Designing a nanobody against a RelE/StbE family toxin

A surface that mixes hydrocarbon with polar groups poses a chemical problem: covering the hydrocarbon is favorable, but covering a polar group costs it hydrogen bonds to water. The site considered here, on a bacterial addiction module toxin of the RelE/StbE family, was such a mixture, spread over helices, strand and loops. All structures and binding outcomes below came from computation, and none was measured.

The target sequence: MRKIEHTGQFKRDYKRETKGPHRQTLQSDFVAIVTALAHDQVLADKHHDHSLSGDWKDHRDCHVKPDLVLIYRKPDDNVLQLVRLGSHSELGL

The starting binder, a 119-residue nanobody: QVQLQESGGGLVQAGGSLRLSCAASGITFSDGTIAWYRQTPGKQRERIAIIMPDGKISYVDSVKGRFTISRDDAKNTMYLQMNSLIPEDTAVYYCNLFQLDGLQFQPFWGRGTQVTVSS

Modelled complex:
């Protein structure tokens, strides 16, 4: 299992989402996705896991929910870094 | 105060079966991820079976069809049924619980149980 790290911005994003429209299922949905990524499991197609480009080079985007996006990266074989969490609008996507 | 305790390891002949158990105290398996790992001397610990929070089960290829991971929430215990054992399955087997509490991502590990498969 990869070591899970998060950015300061991710911590703020997560706190915001605990008070948002996804609050009722955030914990279970988020845990499922993050656990899969930390164990290098292939995400189901509904999560639309894909690479990003440009300013997000070396980052990936997956959908925790249809409009709740996790931006993450795997900088080496041993780390999963959680970078952002939010809607497409919140993240400028 | 979180303790994971494995049992059921031992010596078994090739082709035999074992059932490993992992009992938890100080924490529940409810929303957590549970897994079995194994380690041979001089090698990194390998995850061999996992139950994800959404209930999806996954195995590494070397144990697919032979090993079955399961859980019993009433007993707060998880299991690994190991069938058709081969000498290459000889290792220390560890149970693992990964649970998210807010943003605390901390794995819990058992002490391990030795499985030895003789030819």
């Amino acid at each position: 299992m990869r070591k899970i790290e998060h950015t300061g911005q991710f911590k703020r994003d997560y706190k915001r989402e605990t008070k948002g429209p996804h609050r009722q299922t955030l914990q279970s949905d988020f845990v499922a996705i993050v656990t899969a990524l930390a164990h290098d499991q292939v995400l189901a197609d509904k999560h639309h896991d894909h690479s990003l480009s440009g300013d997000w080079k070396d980052h990936r985007d997956c959908h925790v929910k249809p409009d709740l996006v996790l931006i993450y990266r795997k900088p080496d074989d041993n780390v999963l870094q959680l970078v952002r969490l939010g809607s497409h609008s919140e993240l400028g996507l | 105060q979180v303790q994971l305790q494995e049992s059921g390891g031992g010596l078994v002949q090739a082709g035999g079966s074992l059932r490993l158990s992992c009992a938890a105290s100080g924490i529940t398996f409810s929303d957590g991820t549970i897994a079995w790992y194994r380690q041979t001397p001089g090698k990194q610990r390998e995850r061999i079976a996992i139950i994800m929070p959404d209930g999806k089960i996954s195995y590494v290829d070397s144990v697919k069809g032979r090993f079955t991971i399961s859980r019993d929430d009433a007993k707060n215990t998880m299991y690994l049924q190991m069938n058709s054992l081969i000498p290459e399955d000889t290792a220390v087997y560890y149970c693992n619980l990964f649970q998210l509490d807010g943003l605390q991502f901390q794995p819990f590990w058992g002490r391990g149980t030795q499985v030895t498969v003789s030819s």

Numbering ran sequentially along each chain, with no antibody numbering scheme. At each step, a script edited the best design so far. Edited residues always belonged to the binder, whose variable loops are called CDR1, CDR2 and CDR3.

Step 1. P107L replaced a CDR3 proline whose contacts were unknown, since the starting design could not be placed reliably on the toxin. In the P107L variant, the predicted interaction with the target was strengthened, and the edit was kept. The binder now took a defined position, with L107 against target M1. Leucine may have helped by offering methionine a nonpolar partner, by freeing the backbone from proline's ring, or both.

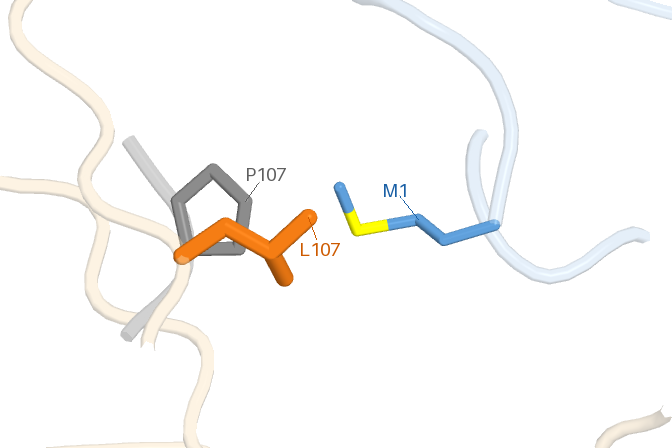
P107L beside target M1, with the old side chain gray, the new one orange and target residues blue. Here and below, any dashes link polar atoms that lie close in one sampled model; the text counts only contacts that most of the models share.

Step 2. T33G+P53S+F98L+D101N altered all three loops. T33 in CDR1 had rested on target T35, P53 in CDR2 on V31 and T35, and F98 in CDR3 on M1, I4, T35 and H39, while D101 had grazed Q27. The variant was predicted to bind less strongly and was dropped. The binder shifted: L98 missed target H39, G33 and S53 made only glancing contact, and N101 had no lasting partner. Binder F105 reached target F30 and V34, but M52, L100 and G102 each lost an interaction. Smaller side chains plausibly loosened the fit, though no edit could be singled out.

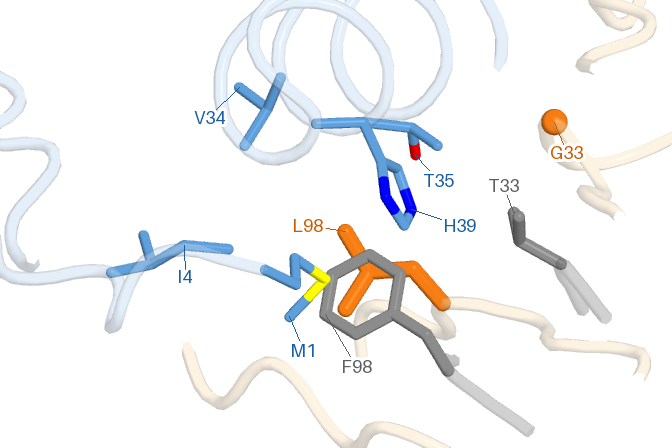
F98L and T33G with target M1, I4, V34, T35 and H39.

Step 3. M52L+P53N+D101E+Q104L changed CDR2 and CDR3. M52 had covered target T35, A36 and Q41, and P53 had met V31 and T35; D101 had only brushed Q27, and Q104 had no regular partner. The variant was expected to bind the target far worse and was discarded. It had no dependable placement, so contacts could not identify the cause.

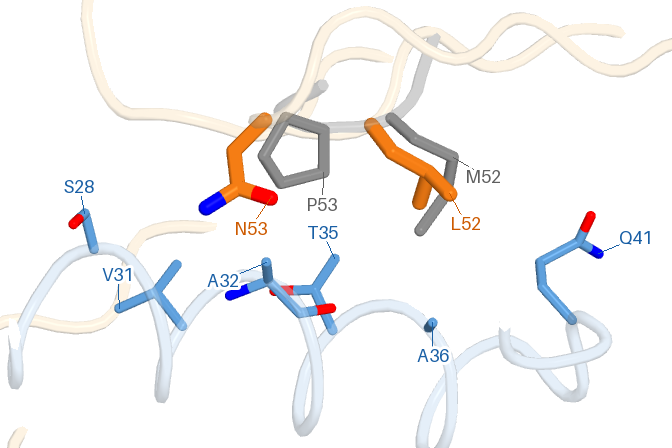
M52L and P53N near target V31, A32, T35, A36 and Q41.

Step 4. F98Y+G102K added a hydroxyl to the CDR3 ring lying on target M1, I4, T35 and H39, and a long, charged side chain to the glycine whose backbone hydrogen-bonded to target Q27. Carrying these edits, the binder was severely impaired in modelled binding relative to the best design so far, and no credible complex formed. A buried hydroxyl or the loss of glycine's flexibility could each have been responsible.

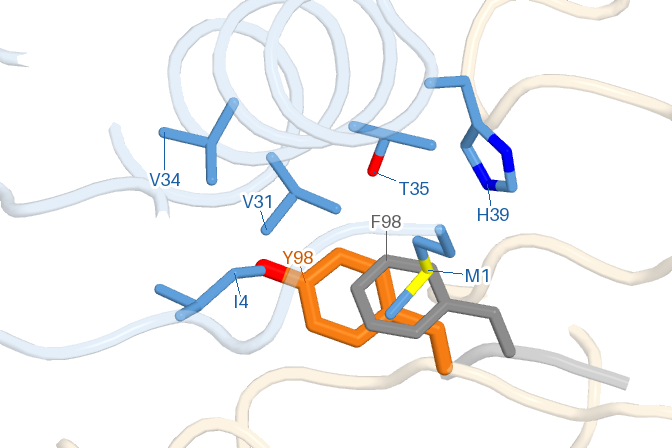
F98Y among target M1, I4, V31, V34, T35 and H39.

Step 5. F105R replaced a CDR3 ring that had leaned on target I4. In comparison to the best design so far, the binder carrying F105R showed a loss of predicted affinity. Arginine only skimmed target K3 and I4, while binder T33 lost its packing on T35 and L100 its packing on F30. A charged, flexible side chain was probably a poor partner for isoleucine, especially beside a lysine of like charge.

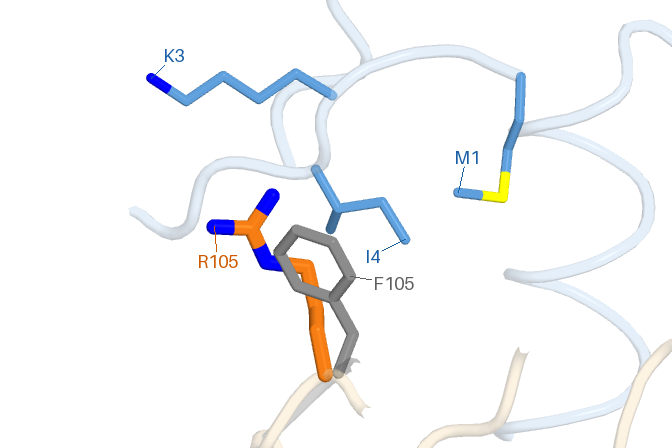
F105R next to target M1, K3 and I4.

Step 6. L100M+F105Y changed two CDR3 residues. L100 had contacted target F30, V31 and V34, with a backbone hydrogen bond to Q27, and F105 had lain on I4. When binding to the target was computed, the variant bound far more strongly than the best design so far, and both edits were carried forward. M100 kept the nonpolar contacts and reached target I4; its backbone bond to Q27 disappeared, but binder D101 gained a hydrogen bond there. Y105 lay against target M1 and I4 and hydrogen-bonded to the I4 backbone. Methionine's reach and tyrosine's hydroxyl were both plausible contributors, but their effects were not separated.

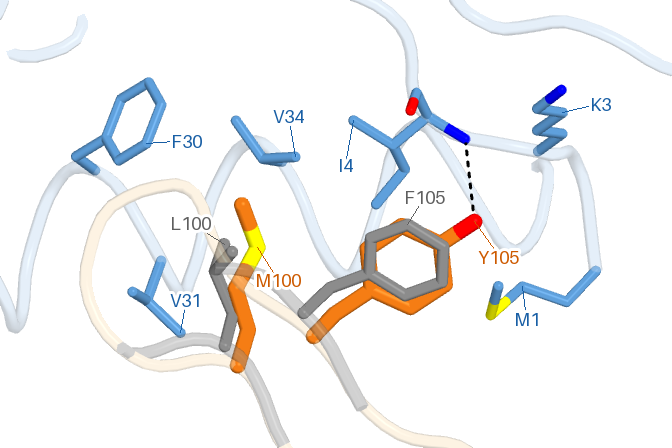
L100M+F105Y with target M1, K3, I4, F30, V31 and V34.

Step 7. T33N replaced the CDR1 threonine, which by then sat against target H39. In this variant, the modelled interaction with the target was weakened, so threonine stayed. Yet N33 touched target T35 and hydrogen-bonded to H39, and the backbone of binder M100 bonded to Q27. The contacts did not explain the loss, a reminder that added hydrogen bonds need not repay the cost of displacing water.

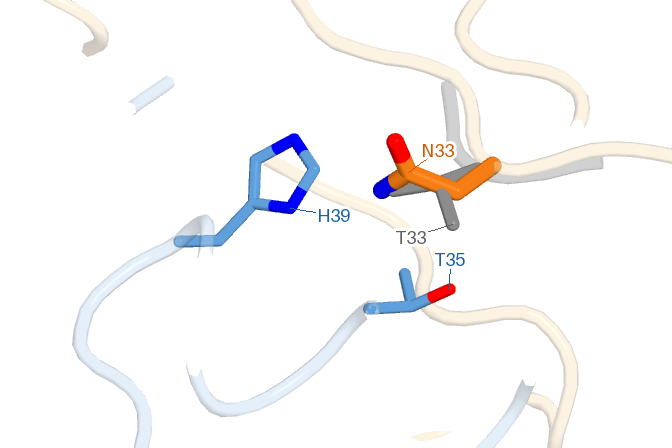
T33N beside target T35 and H39.

Step 8. L103T changed the CDR3 leucine nestled among target H6, F10, K11, Y14 and F30. The variant was predicted to bind much less strongly, and it found no reliable position on the toxin. Threonine was probably too short and polar to fill this largely aromatic pocket.

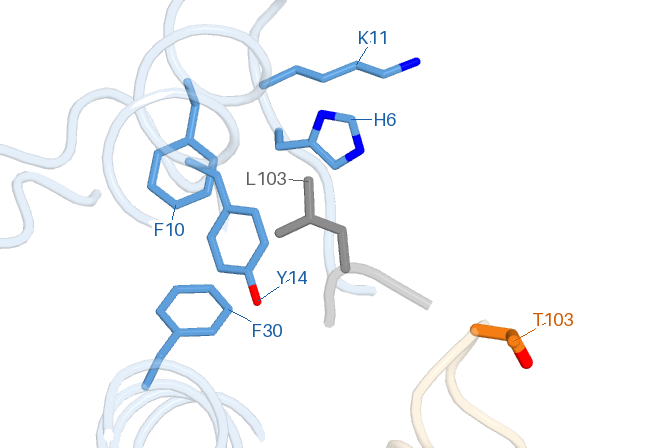
L103T laid onto the earlier design's pose, with target H6, F10, K11, Y14 and F30.

Step 9. D101Q replaced the CDR3 aspartate that hydrogen-bonded to target Q27. The variant was expected to bind the target about equally and was not adopted. Q101 barely reached Q27, which suggested that this side-chain hydrogen bond contributed little overall.

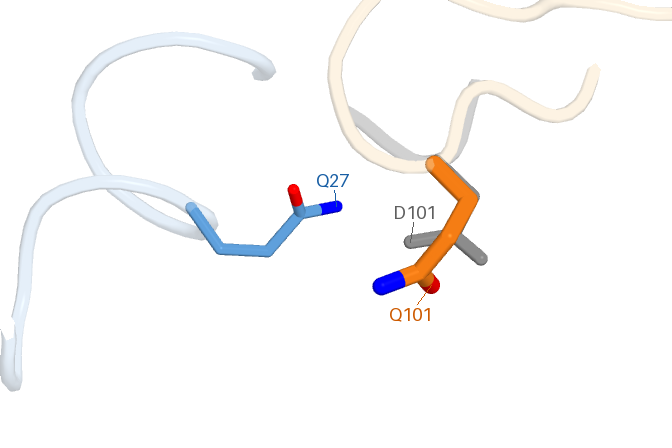
D101Q next to target Q27.

Step 10. M100S+Y105R removed the CDR3 methionine covering target I4, F30, V31 and V34, along with the tyrosine that touched M1 and I4 and bonded to the I4 backbone. With these edits, the binder was greatly impaired in predicted binding relative to the best design so far. No trustworthy arrangement of the two proteins emerged. Both edits gave up nonpolar surface facing hydrophobic residues, the likely shared fault.

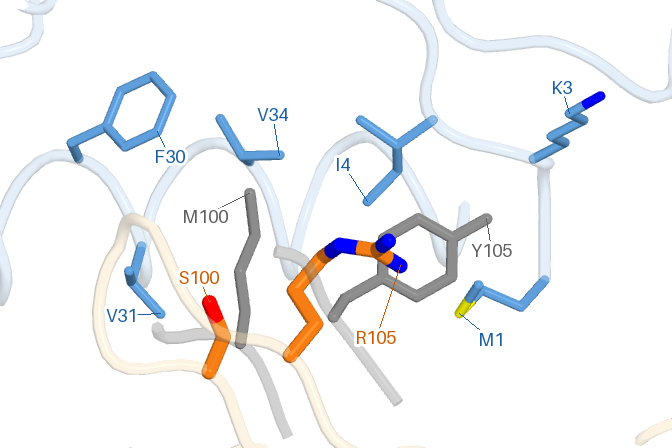
M100S+Y105R superimposed on the earlier design's pose, with target M1, I4, F30, V31 and V34.

Step 11. L103H put an imidazole ring where leucine had met target H6, F10, K11, Y14 and F30. Compared with the best design so far, this binder showed a large loss of computed affinity and could not be positioned with confidence. Histidine has ample bulk, so its polarity or flat shape probably mattered. Together with step 8, this suggested that the pocket disfavored polar occupants.

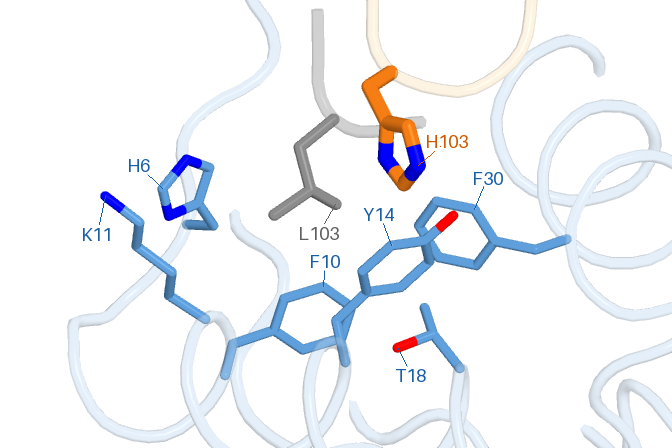
L103H laid onto the earlier design's pose, among target H6, F10, K11, Y14, T18 and F30.

Step 12. P53I replaced a CDR2 proline that now only grazed target T35. Assessed for binding, the variant was predicted to hold the target about as strongly as the best design so far, and proline was retained. I53 had no persistent contact, although binder K56 gained a hydrogen bond to the backbone of target V42. Position 53 appeared to be peripheral.

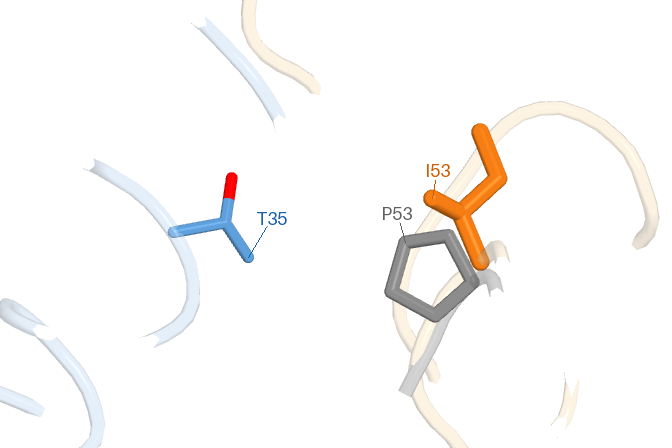
P53I near target T35.

Step 13. T33K+P53I+D101P+Y105D spanned all three loops. T33 had rested on target H39, P53 had brushed T35, D101 had bonded to Q27, and Y105 had engaged M1 and I4. In this variant, the computed interaction was greatly weakened, leaving no clear binding position. P53I alone had been tolerated, so suspicion fell on the new charges at 33 and 105 and on proline's constraint of CDR3.

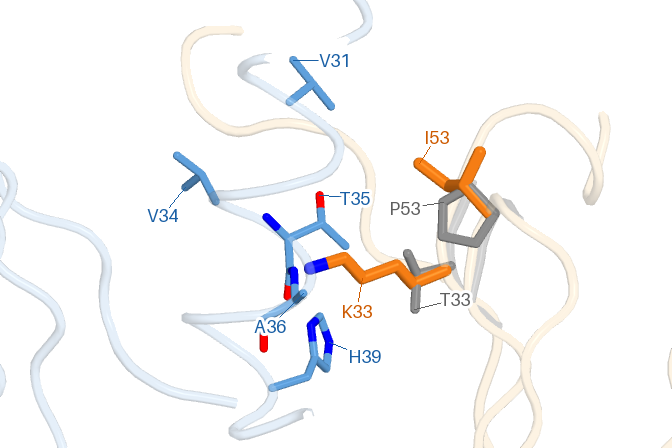
T33K and P53I overlaid on the earlier design's pose, with target V31, V34, T35, A36 and H39.

Step 14. M52L+P53N+D54T+K56R remodelled CDR2. M52 had lain across target T35, A36 and Q41, P53 and K56 had lightly touched T35 and V42 respectively, and D54 had no steady partner. The variant was predicted to bind more strongly, and all four edits were kept. L52 retained only target Q41, N53 skimmed V31, A32 and T35, T54 grazed A32, and R56 hydrogen-bonded to the V42 backbone. Arginine's bond may have helped, although a similar one had brought no net gain in step 12. Since M52L+P53N also appeared in step 3, that failure probably involved its CDR3 edits or the earlier background.

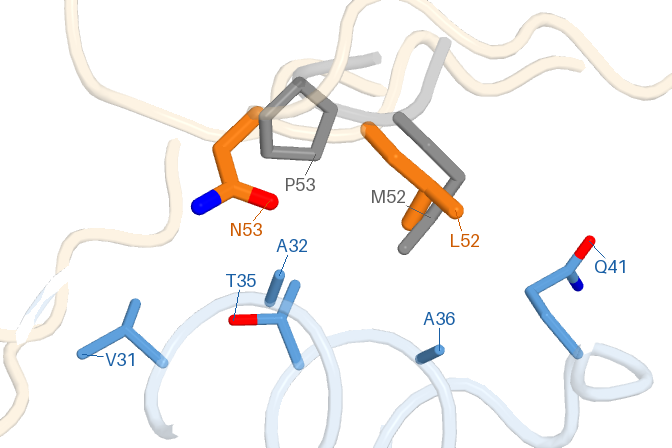
M52L and P53N with target V31, A32, T35, A36 and Q41.

Step 15. L52T+F98T+M100S+Y105N introduced smaller polar residues into CDR2 and CDR3. L52 had touched target Q41; F98 had covered M1, I4, T35 and H39; M100 had met Q27, F30, V31 and V34; and Y105 had engaged M1 and I4. The variant was expected to bind far worse, and no reliable complex was found. Stripping so much nonpolar surface at once was the likely cause.

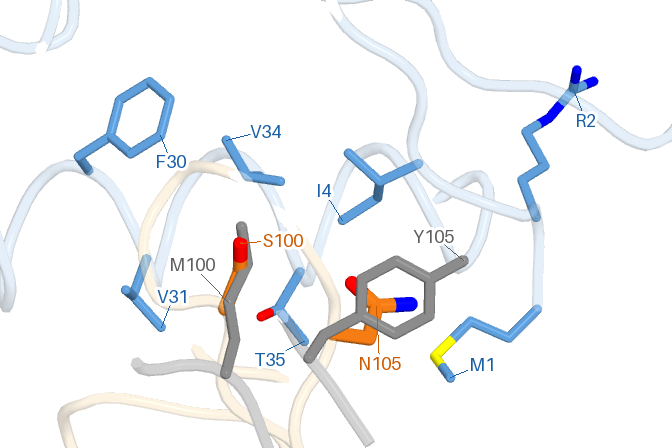
M100S and Y105N near target M1, I4, F30, V31 and V34.

Step 16. Q106A shortened a CDR3 glutamine with no consistent target contact. Carrying Q106A, the binder was essentially unchanged in modelled binding, and the edit was not kept. Alanine found no partner either, so this side chain seemed to matter little despite lying between two interface residues.

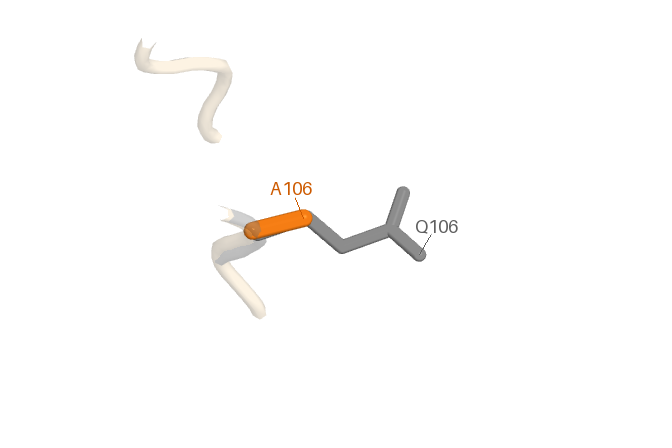
Q106A, with no target residue close enough to be drawn.

Step 17. N53L+T54L+G102F+L103F added hydrophobic bulk. In CDR2, N53 had skimmed target V31, A32 and T35, and T54 had grazed A32. In CDR3, the G102 backbone had bonded to target Q27, and L103 had filled the aromatic pocket. Against the best design so far, this binder showed a large loss of predicted affinity. L53 met target V31, L54 had no lasting contact, F102 traded the Q27 bond for packing on Y14, and F103 kept leucine's partners. The lost bond or crowding in CDR3 may have outweighed the new packing.

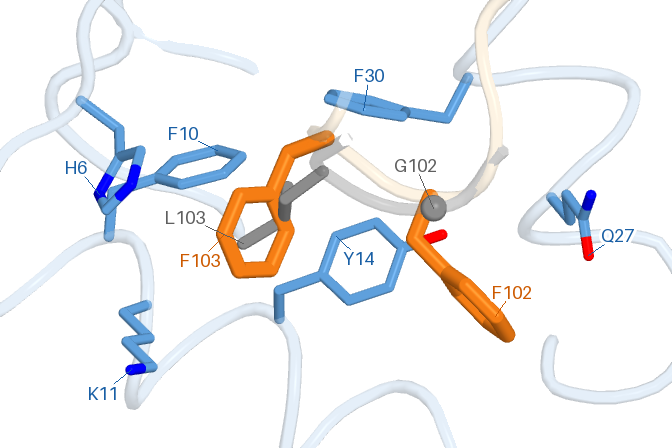
L103F and G102F with target H6, F10, K11, Y14, Q27 and F30.

Step 18. F98Y+L103F enlarged two CDR3 residues, F98 on target M1, I4, T35 and H39, and L103 among H6, F10, K11, Y14 and F30. When its binding was modelled, the variant bound far less strongly than the best design so far. Both new rings kept the old partners, but binder M100 lost its packing on target F30. That change alone hardly explained so large a drop. Each edit had appeared in another poor variant, hinting at a tight fit, but neither was tested alone.

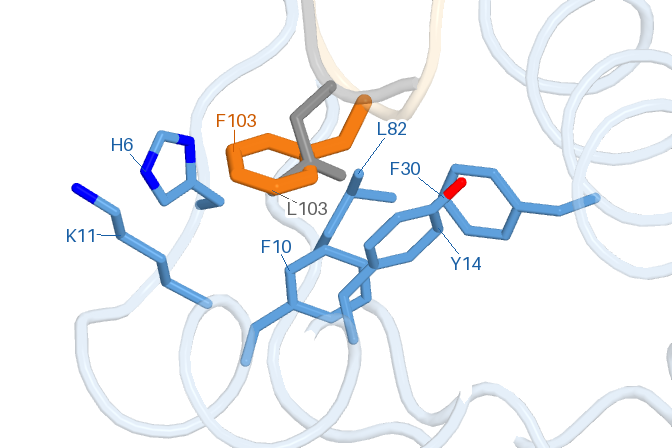
L103F among target H6, F10, K11, Y14, F30 and L82.

The best design overall came from step 14. It carried M52L+P53N+D54T+K56R+L100M+F105Y+P107L, had a confidently modelled interface, and was predicted to bind far better than the start.

Its sequence: QVQLQESGGGLVQAGGSLRLSCAASGITFSDGTIAWYRQTPGKQRERIAIILNTGRISYVDSVKGRFTISRDDAKNTMYLQMNSLIPEDTAVYYCNLFQMDGLQYQLFWGRGTQVTVSS

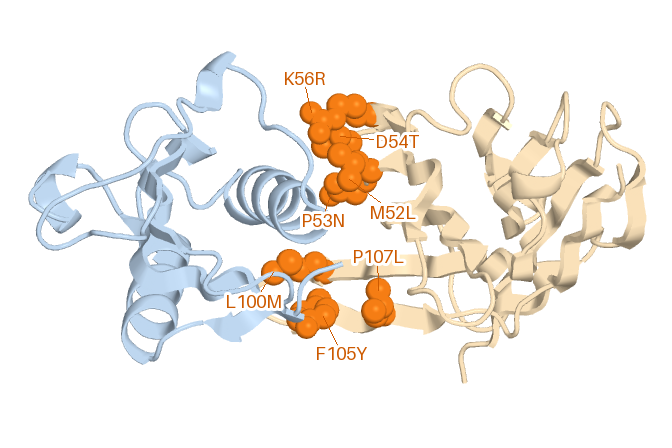
The whole final complex, with the target pale blue, the binder pale orange and side chains that differ from the start as orange spheres.

The predictions favored a binder whose CDR3 laid well-fitted hydrophobic side chains across the toxin's N-terminal strand and neighboring helices. Leucine was preferred at 103, in the pocket formed by target H6, F10, K11, Y14 and F30. Phenylalanine at 98 bridged target M1, I4, T35 and H39, and methionine at 100 covered F30, V31 and V34. Position 105 favored an aromatic ring on target I4, with tyrosine also bonding to its backbone, and leucine at 107 suited target M1. The backbones of binder M100 and G102 hydrogen-bonded to target Q27.

Around this core, the favored design set T33 against target T35 and L52 against Q41. Framework R47 and CDR2 I50 lay on target H39, while R47, R56 and S58 hydrogen-bonded to the H39 backbone, the V42 backbone and Q41, respectively. Positions 53, 101 and 106 each tolerated a substitution with little predicted effect.

The predictions disfavored polar residues at 103, charge at 105 and asparagine at 33. Combinations that shrank 98 or 100, or enlarged 98, 102 or 103, also fared poorly, although the blame within them remained uncertain. Extra bulk or extra hydrogen bonds did not by themselves improve predicted binding; the models favored a closely fitting nonpolar core with polar contacts around its edge.